# Nanobody replacements at a tetratricopeptide repeat surface

The target was a tetratricopeptide repeat protein from Clostridium.

Target sequence: MLEKLSNIYLEEGLKNLYQNRLFSAKINFQKAFDISNENWEALNLLGLCLYTLGNFKKAEGLWNKSIYLNPKEENRAYHYIESFKKNEFILLCDLYNKALLCANDGDFKRSEKFLKKEPYMNCNIIPFINLKGLCMFKLGKKGVAVSLWKQALLIDVENQDALKYIISSNDGQGEKITFNYLMRKILKIS

Starting nanobody: QVQLQESGGGLVQAGGSLRLSCAASGTNFKGDFMGWYRQAPGKERELVASISSSGLIIYADSVKGRFTISRDNAKNTVYLQMNSLKPEDTAVYYCAVVNLLGIPLGGNHAYWGQGTQVTVSS

Computed backbone of the complex, before any changes:
């Protein structure tokens, strides 16, 4: 009974994921695990949602718990955890942190230099895309900024930060967009 | 750099069956999900069925009970058994492979085949 109900939420989460509703999928996978604390597949999928939303520390914790529940080699959580050891991931996080520090100091030209580098150019981590968009907006490149925030919406059509930034840029309220809000939602790398 | 090779399409009478297959090859891509989408003329591409490496399956409501997806992880191949075919199933069927670290599914990080035509005559 509980396993069947847990799998219903798992399936609903997958349907939302296929519809680019990452936030709704995250909620469904959390419910699936809350109903059945043995559902290691829900932990895997929840971790991937959190990874894409930039919560790497929590994603790592969920994947470690998935491995504890199912230590078989076929558990994809082993693969997901290895991503944190890749030089590309380490460099990506370093570039983000340097760009964020520059942006918080108001030096958007210097921030842009870090955001233009590989692997940052092609990342699919929503707060990283949103930071690049905000930086471009502060540099007067509104069209580029909106395009970047729309890319974040292609990953998650429900992303409230990207929606807010697009709306604020169109209403003439874009000057009130602050990096402090974006910073507070970011990154647990350690 | 994933290459997808679809096969098994064709013309079939209503009530008939077809079996689609899709093998993924190329550089060391491991697909977390493999599946099938279809696109009828003038319509958007829609999910038909998807299966994960652990066997999690999603079907579109319109094909549930008639289509069966399966996966051979050793061959990196996905199959779609299509039974009780209807004229409404007529479409180009596309194989897709997704690595979940490249969310969203079916977005820029999905790899697509060239498509295979399925035509169901009444």
């Amino acid at each position: 009974m509980l396993e069947k109900l847990s799998n219903i939420y798992l399936e609903e989460g997958l349907k939302n994921l296929y519809q680019n509703r990452l936030f709704s999928a995250k909620i469904n996978f959390q419910k699936a695990f809350d109903i059945s604390n043995e559902n290691w597949e829900a932990l895997n999928l929840l971790g991937l949602c959190l990874y894409t939303l930039g919560n790497f520390k929590k994603a790592e914790g969920l994947w470690n718990k998935s491995i504890y529940l199912n230590p078989k080699e076929e558990n994809r959580a082993y693969h997901y955890i290895e991503s944190f050891k890749k030089n590309e991931f380490i460099l990506l996080c370093d570039l983000y942190n340097k760009a964020l520090l520059c942006a918080n100091d108001g030096d958007f030209k210097r921030s842009e230099k870090f955001l233009k580098k590989e692997p940052y150019m092609n990342c699919n981590i929503i707060p990283f895309i949103n930071l690049k968009g905000l930086c471009m907006f502060k540099l007067g490149k509104k069209g580029v900024a909106v395009s970047l925030w729309k890319q974040a919406l292609l990953i998650d059509v429900e992303n409230q930060d990207a929606l807010k930034y697009i709306i604020s840029s169109n209403d003439g309220q874009g000057e009130k967009i602050t990096f402090n809000y974006l910073m507070r939602k970011i990154l647990k790398i350690s | 750099q994933v290459q997808l090779q679809e096969s098994g399409g064709g013309l079939v009478q209503a009530g008939g069956s077809l079996r689609l297959s899709c093998a993924a090859s190329g550089t060391n891509f491991k697909g977390d999900f493999m599946g099938w989408y279809r696109q009828a003329p003038g319509k958007e591409r829609e999910l038909v069925a998807s299966i994960s490496s652990s066997g999690l399956i999603i079907y579109a409501d319109s094909v549930k009970g008639r289509f069966t997806i399966s996966r051979d992880n050793a061959k990196n191949t996905v199959y779609l058994q299509m039974n009780s075919l209807k004229p409404e199933d007529t479409a180009v069927y596309y194989c897709a492979v997704v690595n979940l670290l490249g969310i969203p599914l079916g977005g820029n990080h999905a790899y697509w085949g060239q498509g295979t035509q399925v035509t169901v005559s009444s």

All structures and binding changes here were computed predictions, not measurements.

## CDR1, CDR2 and the target's first helix

The first mutant was p.Phe33Trp + p.Ser50Leu. Binder Phe33 had rested on target Leu14, and Ser50 had hydrogen-bonded to target Tyr18. Predicted binding under this pair was preserved, and the starting design remained the current lead. The pose shifted, and both larger residues kept their partners, although leucine could not form the hydrogen bond. Gains and losses may have cancelled.

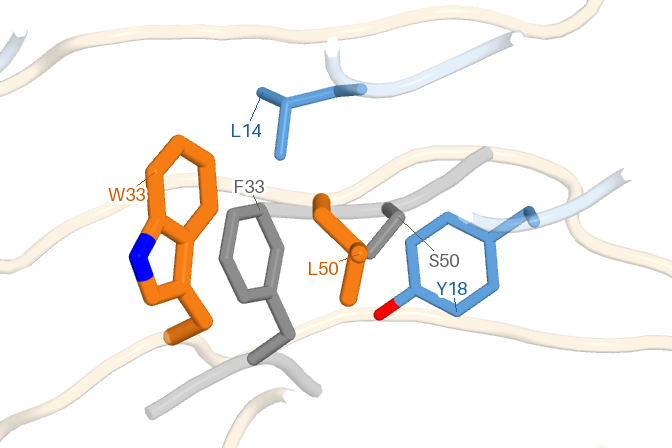
Binder p.Phe33Trp + p.Ser50Leu beside target Leu14 and Tyr18, with old side chains gray, new ones orange and target residues blue. Only one of the repeated predictions is pictured each time, with dashes for its possible hydrogen bonds; the text follows the consensus of the predictions, so the two can differ.

In p.Phe33Ile + p.Asn108Glu, the same ring on target Leu14 was replaced along with a CDR3 asparagine that had no stable partner. In our computational screen, the pair was predicted to strengthen binding, and it became the current lead. Ile33 only grazed target Leu14 and Tyr18, and Glu108 made no lasting contact. The pose shifted, bringing binder Asn28 to target Glu74 and binder Val98 to target Tyr18. That reseating may explain the gain, but neither replacement was tested alone.

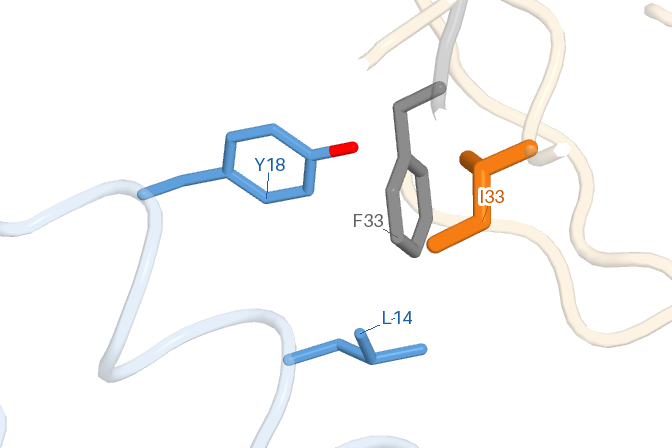
Binder p.Phe33Ile beside target Leu14 and Tyr18.

The replacement p.Leu56Val shortened a CDR2 side chain lying against target Asn7 and Leu10. It pushed predicted binding upward and was carried forward. Val56 kept both contacts and added target Glu11, while the backbones of binder Ser53 and Ser54 gained hydrogen bonds to target Glu41. The smaller residue probably let the loop settle closer.

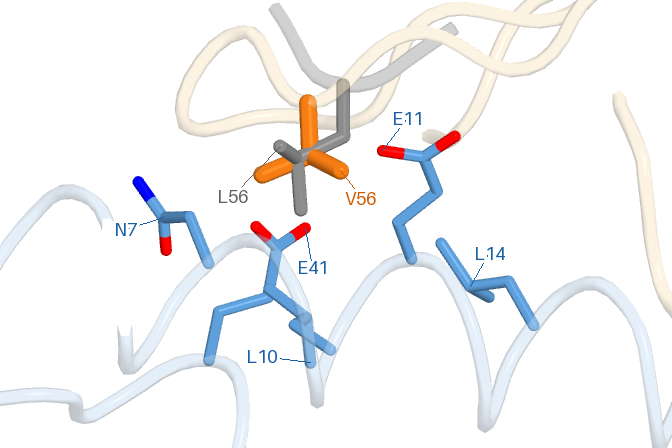
Binder p.Leu56Val among target Asn7, Leu10, Glu11 and Glu41.

The mutant p.Asn28Ile + p.Lys30Gln + p.Val56Ile changed that valine and two CDR1 residues touching target Glu74. The modelled consequence was greatly weakened binding, and it was dropped. In a shifted pose, Ile28 had no stable partner, the Gln30 backbone bonded to target Arg76, and Ile56 traded target Glu11 for Leu14. Both new backbone bonds to target Glu41 vanished. Extra bulk at position 56 may have displaced CDR2, though the CDR1 replacements could also have been responsible.

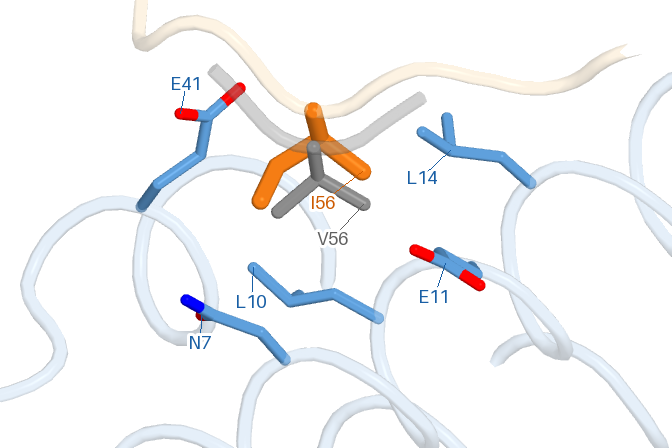
Binder p.Val56Ile among target Leu10, Glu11, Leu14 and Glu41.

## CDR2 and the CDR3 tip

In p.Ile57Thr + p.Gly106Phe, both old residues were peripheral: Ile57 brushed target Glu11, and Gly106 skimmed target His79 and Lys86. Predicted binding was preserved, and the current lead stood. Thr57 stayed marginal, whereas Phe106 nestled among target Leu48, Tyr51, Trp63, Tyr80 and Ser83, its backbone bonding to target His79. The contacts did not explain why so much packing brought no gain.

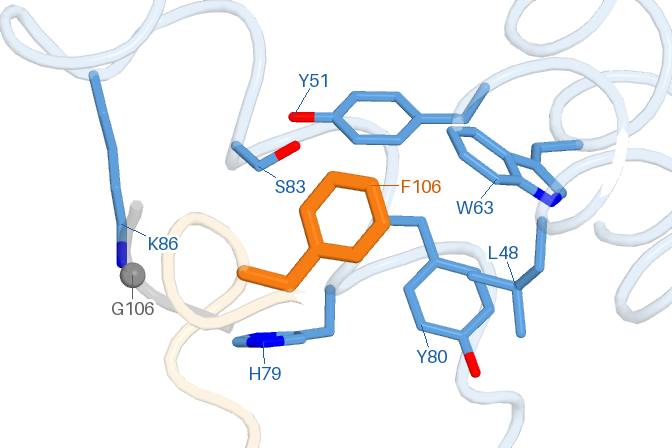
Binder p.Gly106Phe among target Leu48, Tyr51, Trp63 and Tyr80.

Next came p.Ser50Asp + p.Leu105Phe. Ser50 had hydrogen-bonded to target Tyr18, and Leu105 had hardly reached target Lys86. The pair was predicted to weaken binding sharply and was not kept. Asp50 retained the bond and Phe105 met target Glu88, Phe89 and Leu92. Target Tyr18 gained a bond from binder Tyr37 but lost its packing with binder Ile58 and Val98. Burying a charge beside that ring may have been costly, although a penalty from Phe105 could not be excluded.

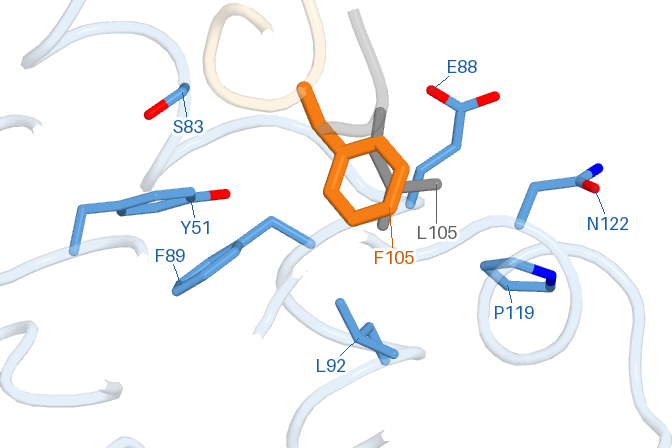
Binder p.Leu105Phe near target Glu88, Phe89 and Leu92.

The mutant p.Ser52Thr + p.Ile58Val + p.Leu105Pro altered that same leucine, a serine bonded to target Glu41, and an isoleucine lying across target Glu11, Leu14, Lys15 and Tyr18. Together they pushed computed binding upward, giving a new current lead. Thr52 kept its bond and added packing on target Glu41, Val58 kept the same partners, and Pro105 settled against target Tyr51 and Phe89. Threonine's methyl group may have tightened the fit and proline may have stiffened CDR3, but their contributions were not separated.

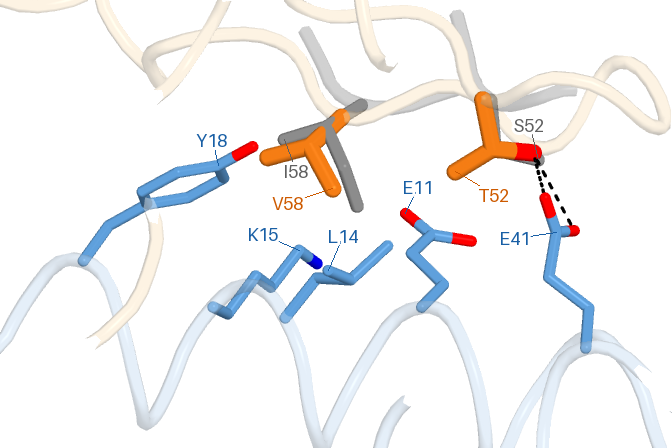
Binder p.Ser52Thr + p.Ile58Val with target Glu11, Leu14, Lys15, Tyr18 and Glu41.

Tested alone, p.Ile57Thr changed the residue that brushed target Glu11. The predicted consequence was preserved binding, and it was not adopted. Threonine touched just as lightly, suggesting that this side chain contributed little.

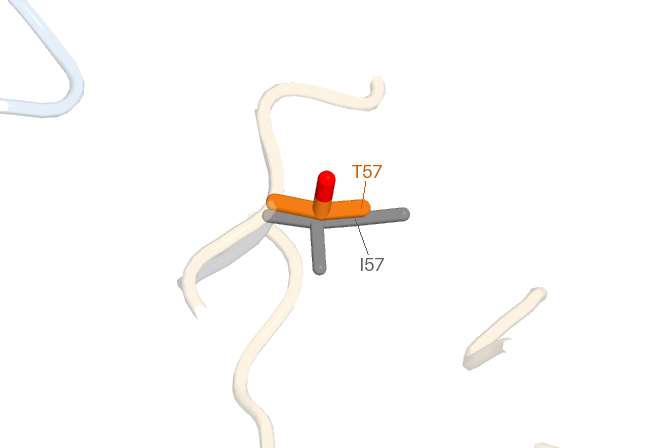
Binder p.Ile57Thr, with no target residue near enough to draw.

## CDR3 and its neighbouring helices

In p.Asp32Tyr + p.Val98Ile + p.Gly106Ser, the old residues had supplied, respectively, a salt bridge to target Arg76, packing on target Tyr18 and a backbone bond to target His79. Modelled binding was preserved, and the current lead stayed. Each new residue packed against the same partner, but the salt bridge and backbone bond disappeared, as did binder Asn28's hold on target Glu74. Tyrosine lying against arginine may have partly compensated.

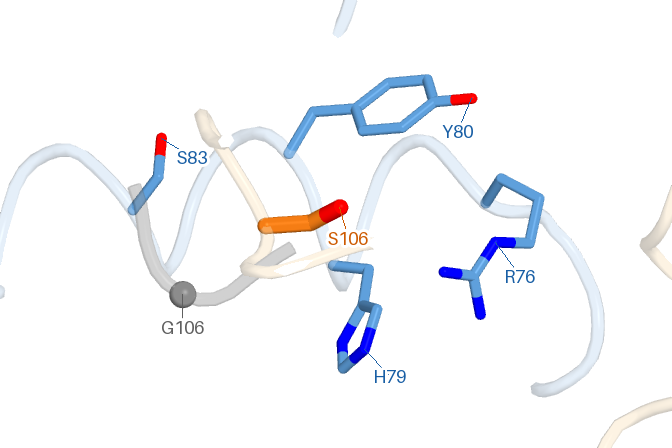
Binder p.Gly106Ser near target Arg76, His79, Tyr80 and Ser83, with the old binder superposed on the new pose.

The replacement p.Leu100Pro changed a residue resting on target Leu17 and Tyr18. It was predicted to leave binding about unchanged and was set aside. Proline kept both contacts, so a compact nonpolar ring apparently sufficed. Binder Pro105 gained target Leu48, Trp63 and Tyr80, while binder Pro104 lost target Tyr51.

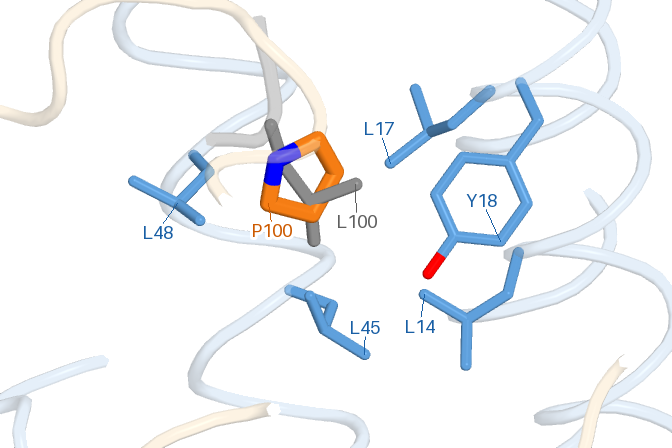
Binder p.Leu100Pro beside target Leu17 and Tyr18.

The mutant p.Leu100Pro + p.Gly102Pro + p.Gly106Arg repeated that change and replaced glycines that grazed target Asn124 and bonded to target His79, respectively. Basically, predicted binding moved neither way, and the current lead stood. Pro100 held only target Leu17, Pro102 leaned on target Asn124, and Arg106 exchanged the bond for glancing contacts. These small changes probably offset one another.

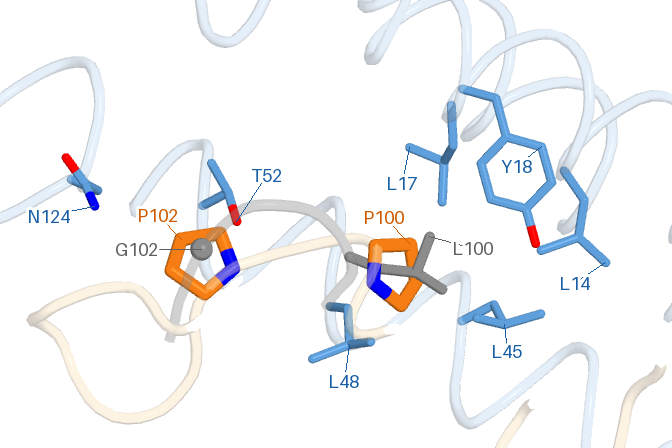
Binder p.Leu100Pro + p.Gly102Pro with target Leu17, Tyr18 and Asn124.

In p.Ser54Gln + p.Pro104Arg + p.Gly106Val, the old partners were target Glu41, Tyr51 and His79, respectively. The computed consequence was preserved binding, and nothing was carried forward. Gln54 lost the side-chain bond to target Glu41, kept the backbone bond and reached target Trp40. Arg104 scarcely met target Tyr51, while Val106 bonded to it through the backbone and contacted target Lys86, Glu88 and Phe89. The CDR3 tip seemed to have several comparable arrangements.

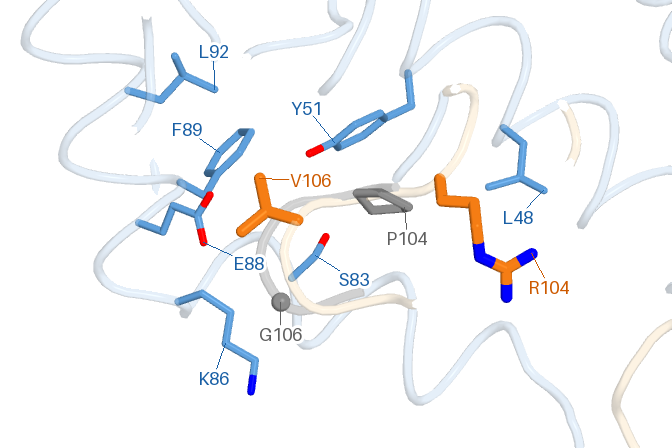
Binder p.Pro104Arg + p.Gly106Val near target Tyr51, Lys86, Glu88 and Phe89.

On its own, p.Gly106Ser replaced the glycine bonded to target His79. Predicted binding was preserved, and the current lead kept glycine. Ser106 merely brushed target Lys86, and binder Pro104 left target Tyr51, suggesting that neither the bond nor that packing was essential.

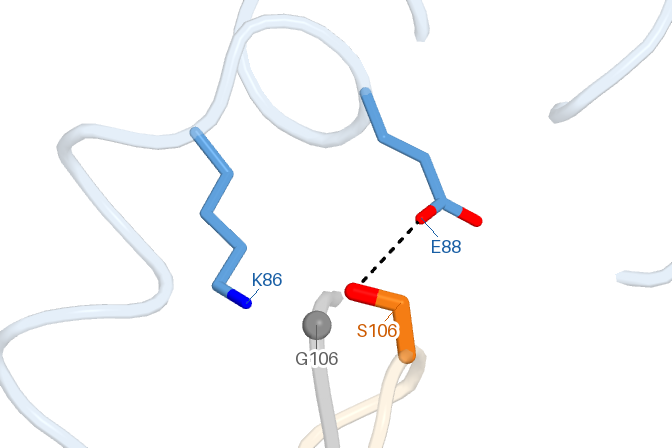
Binder p.Gly106Ser near target Lys86 and Glu88.

## Around target Trp40

The mutant p.Ser54Gly + p.Ile57Thr changed a serine that bonded to target Glu41 through both hydroxyl and backbone, plus the isoleucine near target Glu11. It was predicted to leave binding essentially unchanged and was not kept. Gly54 retained the backbone bond and Thr57 remained peripheral, so the serine hydroxyl appeared dispensable.

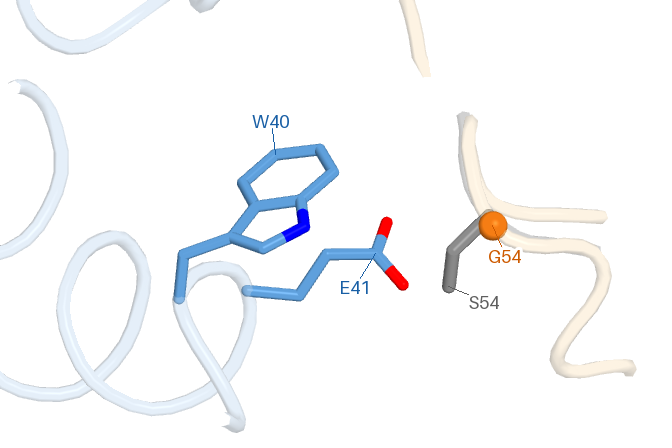
Binder p.Ser54Gly beside target Trp40 and Glu41.

In p.Gly31Asp + p.Gly106Ala, Gly31 had skimmed target Glu74 and Arg76, and Gly106 had bonded to target His79. The pair pushed predicted binding neither up nor down and was not adopted. In a shifted pose, Asp31 touched target Trp40 and Glu74, hydrogen-bonded to target Asn70 and Asn75, and formed a salt bridge with target Lys72. Ala106 made a backbone bond with target Leu154. Binder Thr52 and Ser54 each lost a bond to target Glu41, possibly cancelling those gains.

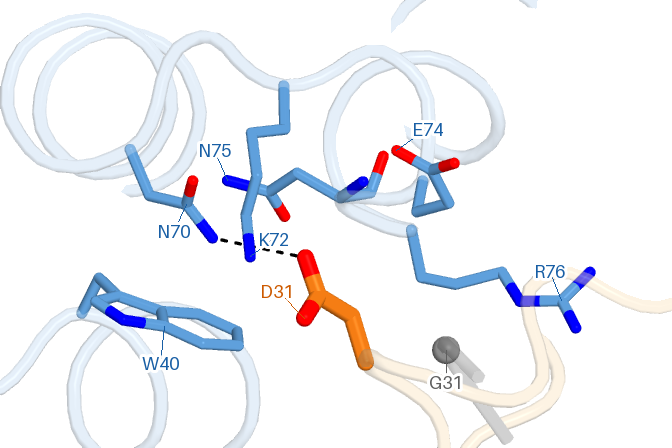
Binder p.Gly31Asp among target Trp40, Asn70, Lys72 and Asn75.

## The whole interface

The best design was p.Phe33Ile + p.Ser52Thr + p.Leu56Val + p.Ile58Val + p.Leu105Pro + p.Asn108Glu. It was predicted to bind far better than the starting nanobody, with a confidently modelled interface.

Final sequence: QVQLQESGGGLVQAGGSLRLSCAASGTNFKGDIMGWYRQAPGKERELVASITSSGVIVYADSVKGRFTISRDNAKNTVYLQMNSLKPEDTAVYYCAVVNLLGIPPGGEHAYWGQGTQVTVSS

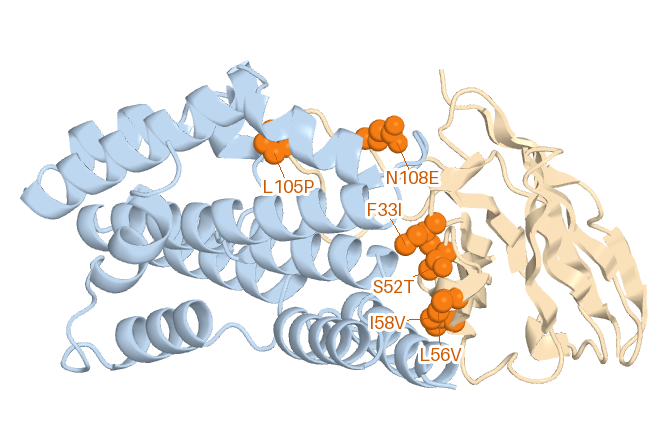
The final complex, with the target pale blue, the binder pale orange and side chains that differ from the start as orange spheres.

The predictions favored modestly sized nonpolar residues along the target's first helix, with binder Leu47, Val58, Val98 and Leu100 surrounding target Tyr18 and neutral Ser50 hydrogen-bonding to it. Valine at binder position 56 gave the only gain traced to one replacement, probably by helping binder residues 52 to 54 gather around target Glu41. Elsewhere, binder Leu101 covered target Leu17, Leu22 and Leu48, and binder Pro105 met target Tyr51 and Phe89. On the polar side, binder Asn28 and Lys30 touched target Glu74, while binder Asp32 and Glu108 formed salt bridges with target Arg76.

The predictions disfavored two combinations: a larger residue 56 with replacement of Asn28 and Lys30, and a charged residue 50 with an aromatic residue 105. Binder positions 54, 57 and 106 tolerated change without benefit, even when contacts were added. Overall, they favored a close fit around target Tyr18 and Glu41 over extra contacts at the edges.